Researcher: Which surface of this DUF6398 domain-containing protein from Gammaproteobacteria does the nanobody cover? Here are the starting sequences.

Target: MLKHSTKRIPVHLKDRFSKVENLITAYAKGNLDDEYLEYCLYLTAALARKKETPFTKGKEKLWACGIIHAIGMVNFLFDKNTKPFVSASDLYSDFGVSSSSGSARSKLIRDLFDMFPSDPNWTLPSRQYDNPLIWLASVNGHIVDIRQMPLEVQEQAFEQNIIPFIPQ

Nanobody: QVQLVESGGGLVQPGRSLRLSCAASGYTISSKTMAWYRQAPGKQRELVASISIGGSTNYADSVKGRFTISRDNGKNTVYLQMNSLKPEDTAVYYCNVYRDIYWGQGTQVTVSS

In silico complex, binder last:
Amino acid sequence: MLKHSTKRIPVHLKDRFSKVENLITAYAKGNLDDEYLEYCLYLTAALARKKETPFTKGKEKLWACGIIHAIGMVNFLFDKNTKPFVSASDLYSDFGVSSSSGSARSKLIRDLFDMFPSDPNWTLPSRQYDNPLIWLASVNGHIVDIRQMPLEVQEQAFEQNIIPFIPQ
Amino acid sequence: QVQLVESGGGLVQPGRSLRLSCAASGYTISSKTMAWYRQAPGKQRELVASISIGGSTNYADSVKGRFTISRDNGKNTVYLQMNSLKPEDTAVYYCNVYRDIYWGQGTQVTVSS
């Protein structure tokens, strides 16, 4: 599992990171929750640390929109049966960006990090237990659901950073 | 009994190449995502490269452009071609099924002048 952090932002990007952080935080307070905010900031930091990062250019509003959209795509933010829910059109409108620009920036980010729906690396904590991609692993060459294995196997998988917590 | 036997490690100078092999017995690798990992002294084991059933590859940033994972399903063997070796590549290298919790002995690679 990828380990997330907001640390080690390159010095020349600290100001830009802070501006994008403020935009995401303001949006999350009214429309999302703390775990969405936390994961969006993890993605922003990972983007700033990326080799030859594109984060050096472009409008902060467009980056904030694209980052929220990318985390949203993984966690089904745009499905009205999911909580929290926002529409993609409202997200674009709230950041003052066109749908084409917002969706393109999201795709740029998702391609940089190989993000996909239910991606174990970007699944929010509240959704992790129920995401089977997190729990399917191999034990001596056999594909198993770690949630159904004895505690000793679960502990080994956790210690090896295969699973994010011991599911019991 | 499933066994994965790594070989091809050794002591080499910086800038040289090594090719690691991983021979599997007790199952076939053709239906599995296979991976190479490494563990340096005092560090956690890290994923180096993986190869999917369909042949798609993925690499750690530290080895991209220098290392190549490949498989030969007919020989039931996975390879890691390691070019432009650096002292930072010094580690025990392990082959395994991706996300498997059981490990073999590995093969030592030492890059030193």
């Amino acid at each position: 599992m990828l380990k997330h952090s907001t640390k080690r932002i390159p010095v020349h990007l600290k100001d830009r990171f802070s501006k994008v952080e403020n935009l995401i935080t303001a949006y999350a307070k009214g429309n999302l929750d703390d775990e969405y905010l936390e994961y969006c900031l993890y993605l922003t930091a990972a983007l700033a640390r990326k080799k030859e990062t594109p984060f050096t250019k472009g409008k902060e509003k467009l980056w904030a929109c694209g980052i929220i959209h990318a985390i949203g795509m993984v966690n089904f933010l745009f499905d009205k049966n999911t909580k929290p829910f926002v529409s993609a059109s409202d997200l674009y409108s709230d950041f003052g960006v066109s749908s084409s620009s917002g969706s393109a920036r999201s795709k740029l980010i998702r391609d940089l990090f190989d993000m996909f729906p239910s991606d174990p690396n970007w699944t929010l904590p509240s959704r992790q237990y129920d995401n089977p991609l997190i729990w399917l692993a191999s034990v001596n060459g056999h594909i198993v659901d770690i949630r159904q294995m004895p505690l000793e196997v679960q502990e080994q998988a956790f210690e090896q950073n295969i699973i994010p917590f011991i599911p019991q | 009994q499933v066994q994965l036997v790594e070989s091809g490690g050794g002591l080499v100078q910086p800038g040289r190449s090594l090719r690691l092999s991983c021979a599997a017995s007790g199952y076939t690798i053709s239906s599995k995502t296979m991976a190479w990992y490494r563990q340096a002294p005092g560090k956690q084991r890290e994923l180096v490269a993986s190869i999917s059933i369909g042949g798609s590859t993925n690499y750690a940033d530290s080895v991209k452009g220098r290392f190549t994972i490949s498989r030969d399903n007919g020989k039931n063997t996975v390879y890691l071609q390691m070019n432009s070796l650096k002292p930072e590549d010094t580690a025990v290298y392990y082959c395994n099924v991706y996300r498997d919790i059981y490990w073999g002995q590995g093969t030592q690679v030492t890059v030193s002048s």

Modeller: Mainly a short strand, L136 to V139, the loop after it, and nearby helical residues including V153, Q156, A157 and Q160. The binder's CDR3 runs alongside that strand. Numbering is sequential along each chain, with no antibody scheme. All structures and binding effects here are predictions from modelled interfaces, not measurements.

Researcher: What does Y102L do in the binder's CDR3? The tyrosine rests against target V139 and N140.

Modeller: The modelled interaction gets much weaker, and the binder has no reliable placement. Leucine is hydrophobic too, but may be a poor replacement for a flat ring on this surface.

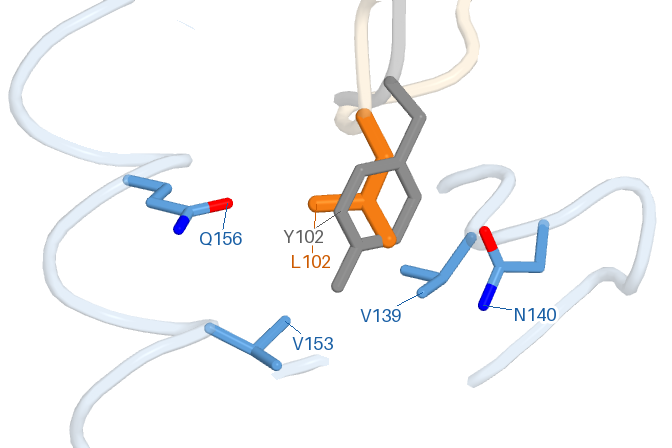
Y102L near target V139 and N140, with the old side chain gray, the new one orange and target residues blue. The close-ups each come from a single predicted structure, whose polar contacts are dashed; the text goes by what most predictions agree on, which may be fewer bonds.

Researcher: And R99E+D100F+Y102A? R99 hydrogen-bonds to the target backbone at I134, L136, S138 and I162, while D100 bonds to S138 and the backbone of N140 and G141.

Modeller: This variant's modelled interaction is far weaker, with no trustworthy pose. Losing two hydrogen-bonding side chains and the ring could explain it, though their effects can't be separated.

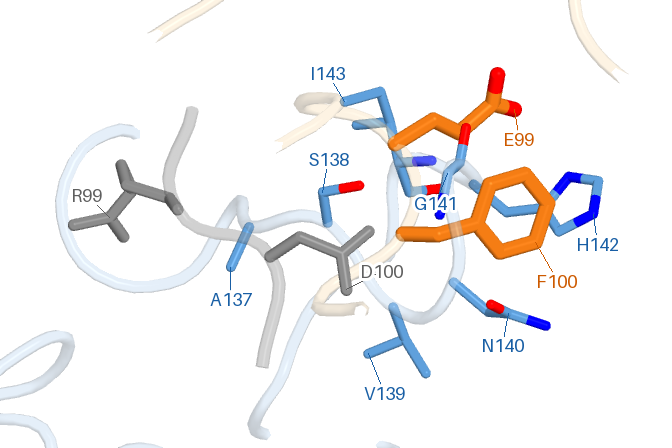
R99E and D100F laid onto the earlier design's pose, near target A137 to G141.

Researcher: How about V97I+D100E+I101L? V97 grazes target S138 and G141, D100 holds the loop, and I101 packs against V139, V153, Q156 and A157.

Modeller: The modelled interaction gets stronger, so this becomes the incumbent. I97 stays marginal, and E100 keeps the aspartate's contacts. L101 retains its backbone bonds to target S138 and Q160 but packs only against A157, and R99 loses its packing against I162. These contacts don't explain the gain, and no single substitution can take the credit.

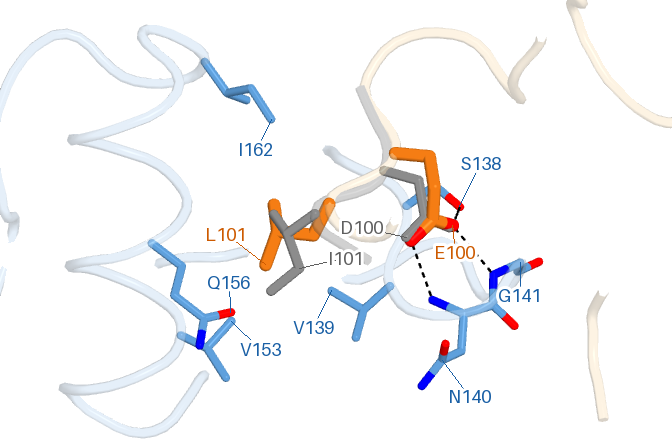
D100E and I101L beside target S138 to G141, V153 and Q156.

Researcher: What happens with L101F, replacing the leucine that touches target A157?

Modeller: It makes the modelled interaction much weaker, and no dependable pose emerges. A rigid ring may be awkward between the target's strand and helix.

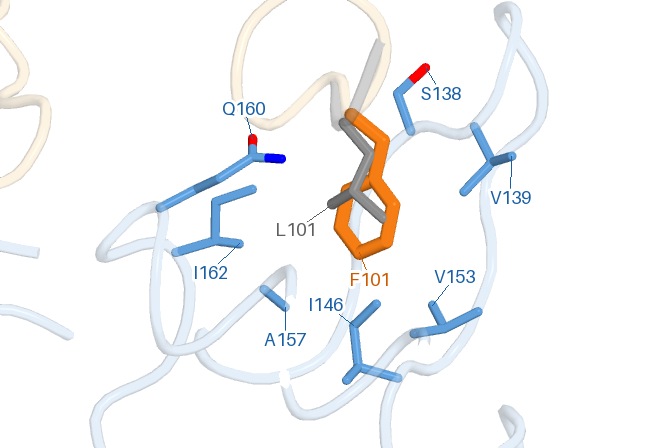
L101F among target V139, I146, V153, A157 and I162.

Researcher: Suppose it's N58D+L101F? N58, in CDR2, only brushes target D114.

Modeller: Again the modelled interaction is far weaker than the incumbent's, and the placement is uncertain. An aspartate might repel D114, but L101F does this much damage alone, so N58D can't be judged.

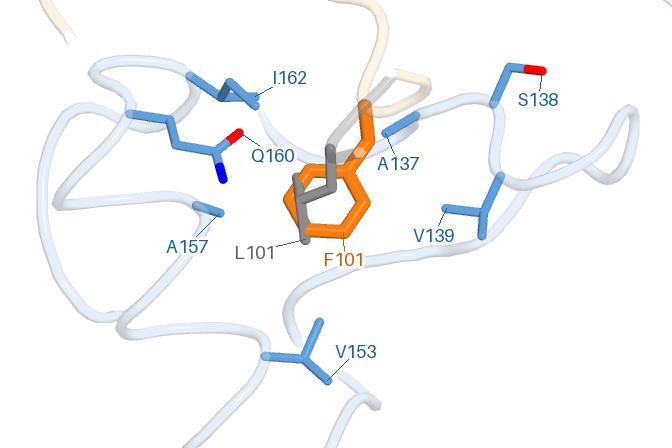
L101F near target V139, V153, A157 and Q160.

Researcher: What about K32N in CDR1? The lysine hydrogen-bonds to the backbone of target G141.

Modeller: The modelled interaction is essentially unchanged, and the incumbent stays. N32 makes no lasting contact, while L101 picks up target I162. The lysine's bond appears dispensable.

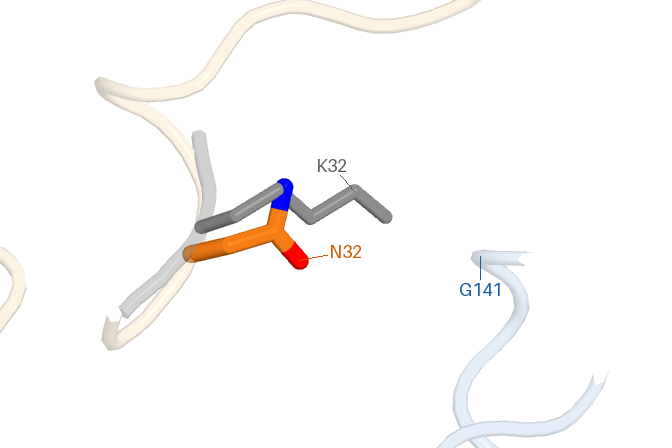
K32N beside target G141.

Researcher: How does I97F+R99S+Y102D fare? I97 skims the target, R99 makes its backbone bonds, and Y102 covers V139 and N140.

Modeller: The modelled interaction weakens sharply, leaving no credible pose. Serine lacks the reach for arginine's side-chain bonds, which may contribute, but the tyrosine is also gone and position 97 is bulkier.

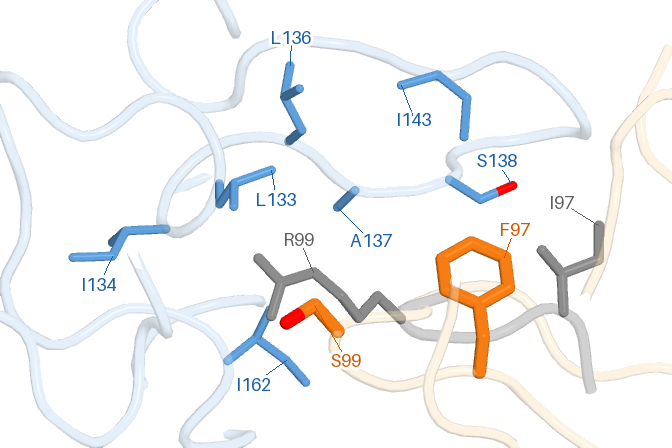
R99S and I97F near target I134, L136, S138 and I162.

Researcher: And N58K+L101F+Y102Q, changing the residues beside target D114, A157 and the V139 and N140 pair, respectively?

Modeller: That gives a weaker modelled interaction. K58 lies against D114, and Q102 keeps N140 but loses V139. F101 reaches V139, I146, V153, Q156, A157 and I162, so the ring can be accommodated. Its wider contact doesn't make the combination an improvement.

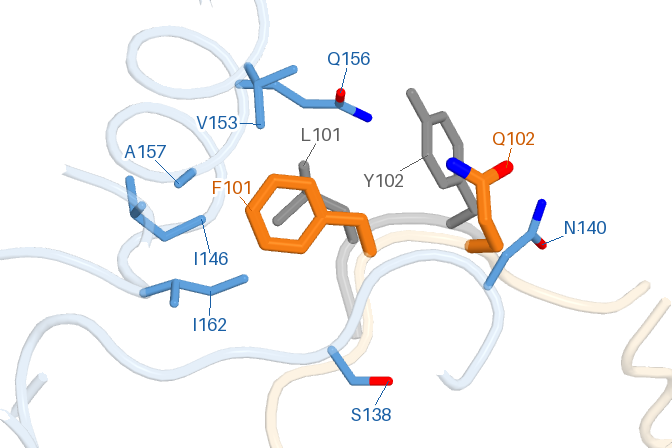
L101F and Y102Q near target N140, I146, V153, Q156 and A157.

Researcher: What of K32T+N58Y+R99V? The old residues bond to target G141, brush D114 and grip the backbone around L136, respectively.

Modeller: A large weakening of the modelled interaction follows, with no well-defined pose. Valine's side chain cannot donate hydrogen bonds, so losing R99 is a plausible cause, although no variant isolates it.

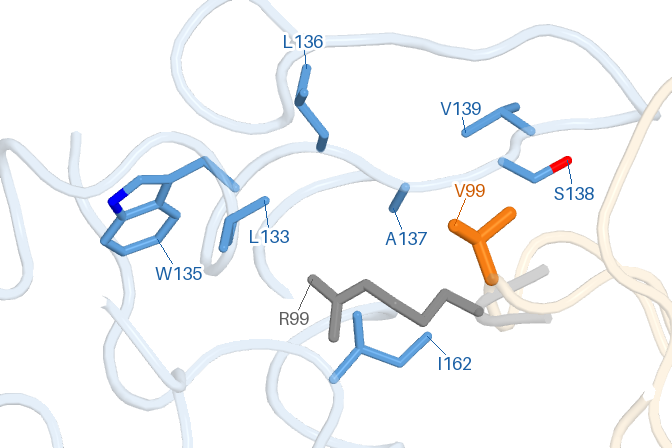
R99V laid onto the earlier design's pose, near target L136, A137, S138 and I162.

Researcher: Take K32R+N58S+Y102P. These positions face target G141, D114, and V139 with N140.

Modeller: The modelled interaction comes out much weaker, and the pose is unresolved. Proline removes the aromatic ring and constrains the backbone next to L101's hydrogen bonds. That could be disruptive, but the other substitutions may share the blame.

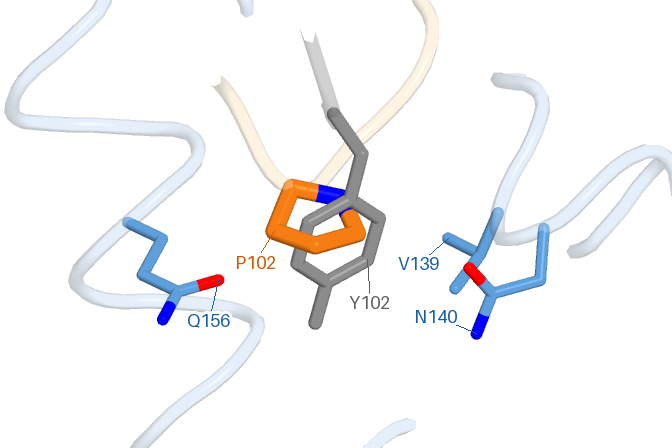
Y102P near target V139, N140 and Q156.

Researcher: What does I53T+N58R do in CDR2? I53 has no persistent target contact, and N58 is just within reach of D114.

Modeller: Here the modelled interaction gets stronger, and the variant becomes the incumbent. R58 packs against target D114 and forms a salt bridge with it, while L101 gains I162. A long, positive side chain suits that exposed acid and is the likely reason. T53 makes no regular contact, but could help indirectly.

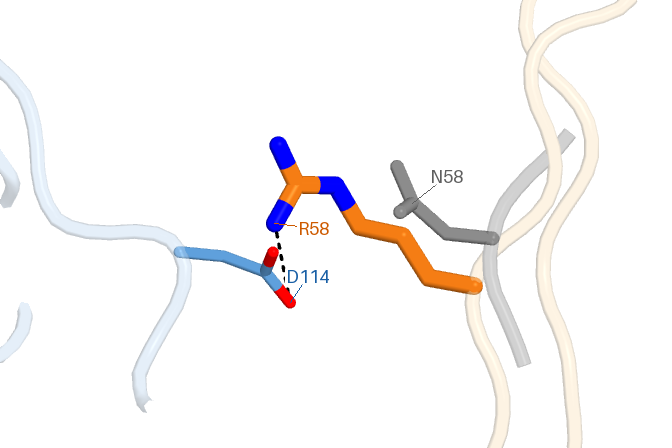
N58R beside target D114.

Researcher: And L101F on this incumbent, where the leucine touches target A157 and I162?

Modeller: The modelled interaction is weaker. F101 adds V139, I146, V153 and Q156, but no longer makes the backbone hydrogen bond to Q160. That bond is also absent with N58K+L101F+Y102Q, so fitting the ring may shift the CDR3 backbone at a cost that outweighs the packing.

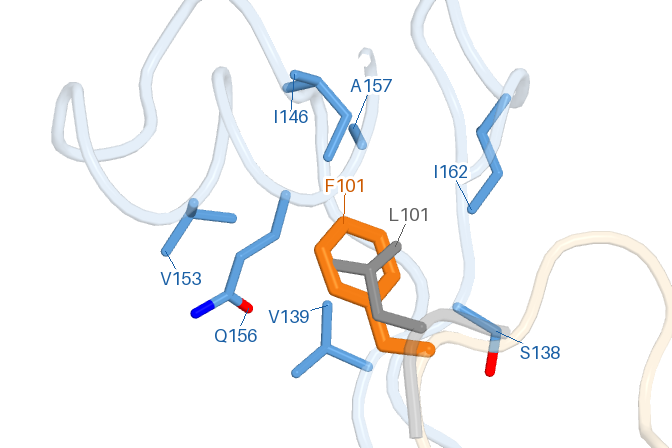
L101F among target V139, I146, V153, Q156, A157 and I162.

Researcher: What about I97E? The isoleucine sits at the fringe of target S138 and G141.

Modeller: It weakens the modelled interaction, even though E97 gains a hydrogen bond to S138. Partly burying a charge may cost more than that bond repays.

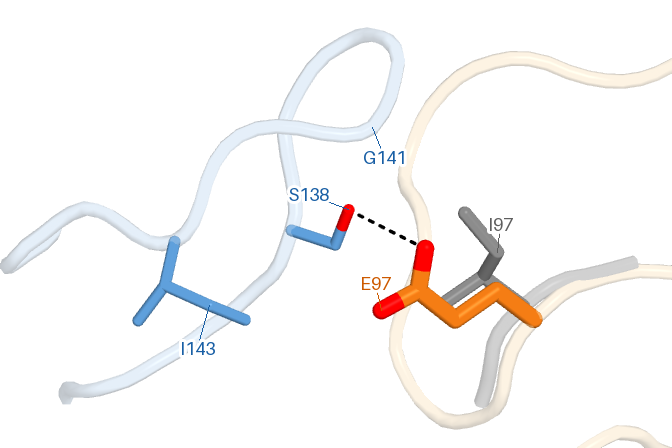
I97E near target S138, G141 and I143.

Researcher: And the opposite charge at that same isoleucine, I97K?

Modeller: The modelled interaction gets far weaker. K97 presses against target S138, and the binder's K32 loses its bond to G141. That loss is harmless in K32N, so it probably isn't the whole explanation. With both charges disfavored, this position seems to prefer a nonpolar side chain.

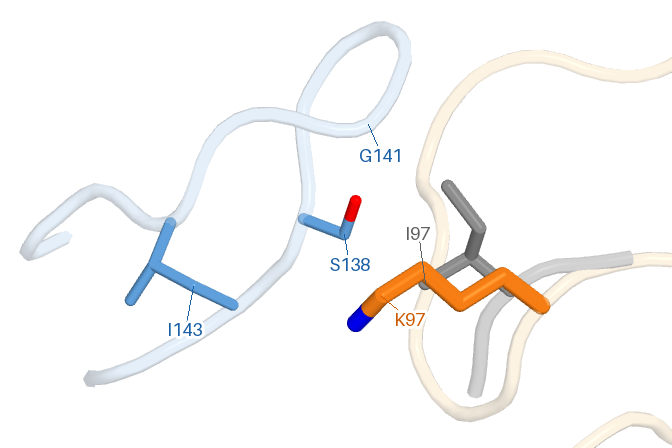
I97K near target S138, G141 and I143.

Researcher: What does K32G do? It removes the side chain that bonds to the backbone of target G141.

Modeller: The modelled interaction strengthens, making this the incumbent. G32 has no stable contact itself, but the binder's V2 now meets target N140 and its Y27 meets G141. L101 trades I162 for Q156. Since asparagine gives no gain, the extra room or flexibility of glycine may be what lets these neighbors settle against the loop.

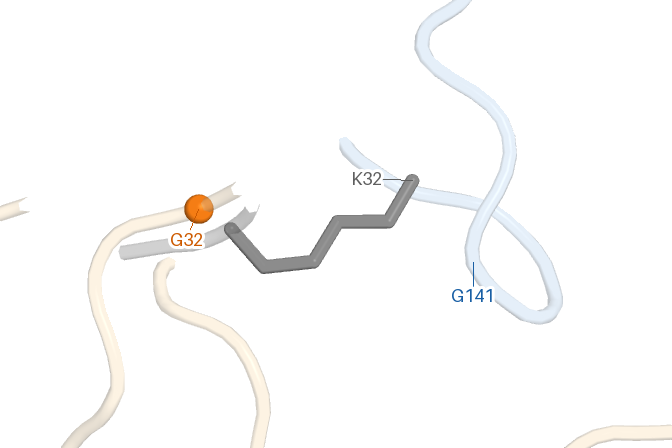
K32G beside target G141.

Researcher: Which design is best overall?

Modeller: That one, carrying K32G+I53T+N58R+V97I+D100E+I101L. Its modelled interaction is much stronger than the starting design's, and the interface is predicted with confidence.

Final nanobody: QVQLVESGGGLVQPGRSLRLSCAASGYTISSGTMAWYRQAPGKQRELVASISTGGSTRYADSVKGRFTISRDNGKNTVYLQMNSLKPEDTAVYYCNIYRELYWGQGTQVTVSS

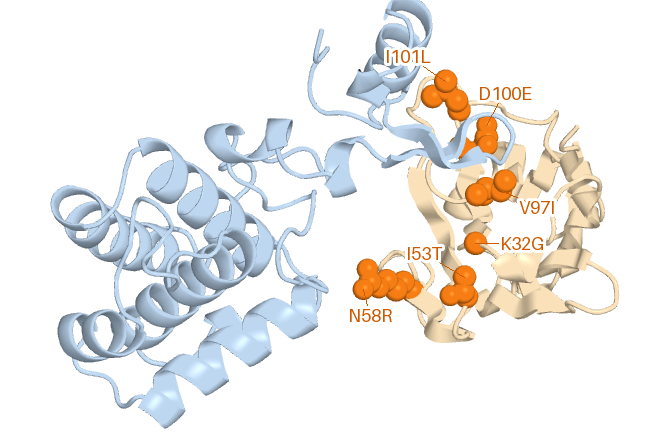
The whole final complex, with the target pale blue, the binder pale orange and side chains that differ from the start as orange spheres.

Researcher: So what does this target want from a binder?

Modeller: The predictions favor a CDR3 that pairs with the target's strand, through backbone bonds from positions 99 and 101 to S138. Arginine at 99 reaches the backbone of I134, L136 and I162, and an acidic residue at 100 bonds to S138 and the following loop. Both are present in every improved design, though neither is changed alone. Position 101 suits an aliphatic residue such as leucine, and 102 suits tyrosine against N140.

Around that core, the predictions favor a nonpolar residue such as isoleucine at 97, glycine at 32, and arginine at 58 facing target D114. In the framework, W103 hydrogen-bonds to target Q160 and D61 forms a salt bridge with target K50. They argue against phenylalanine at 101, either charge at 97, and replacing Y102. As F101 and E97 show, an added contact can come with weaker predicted binding.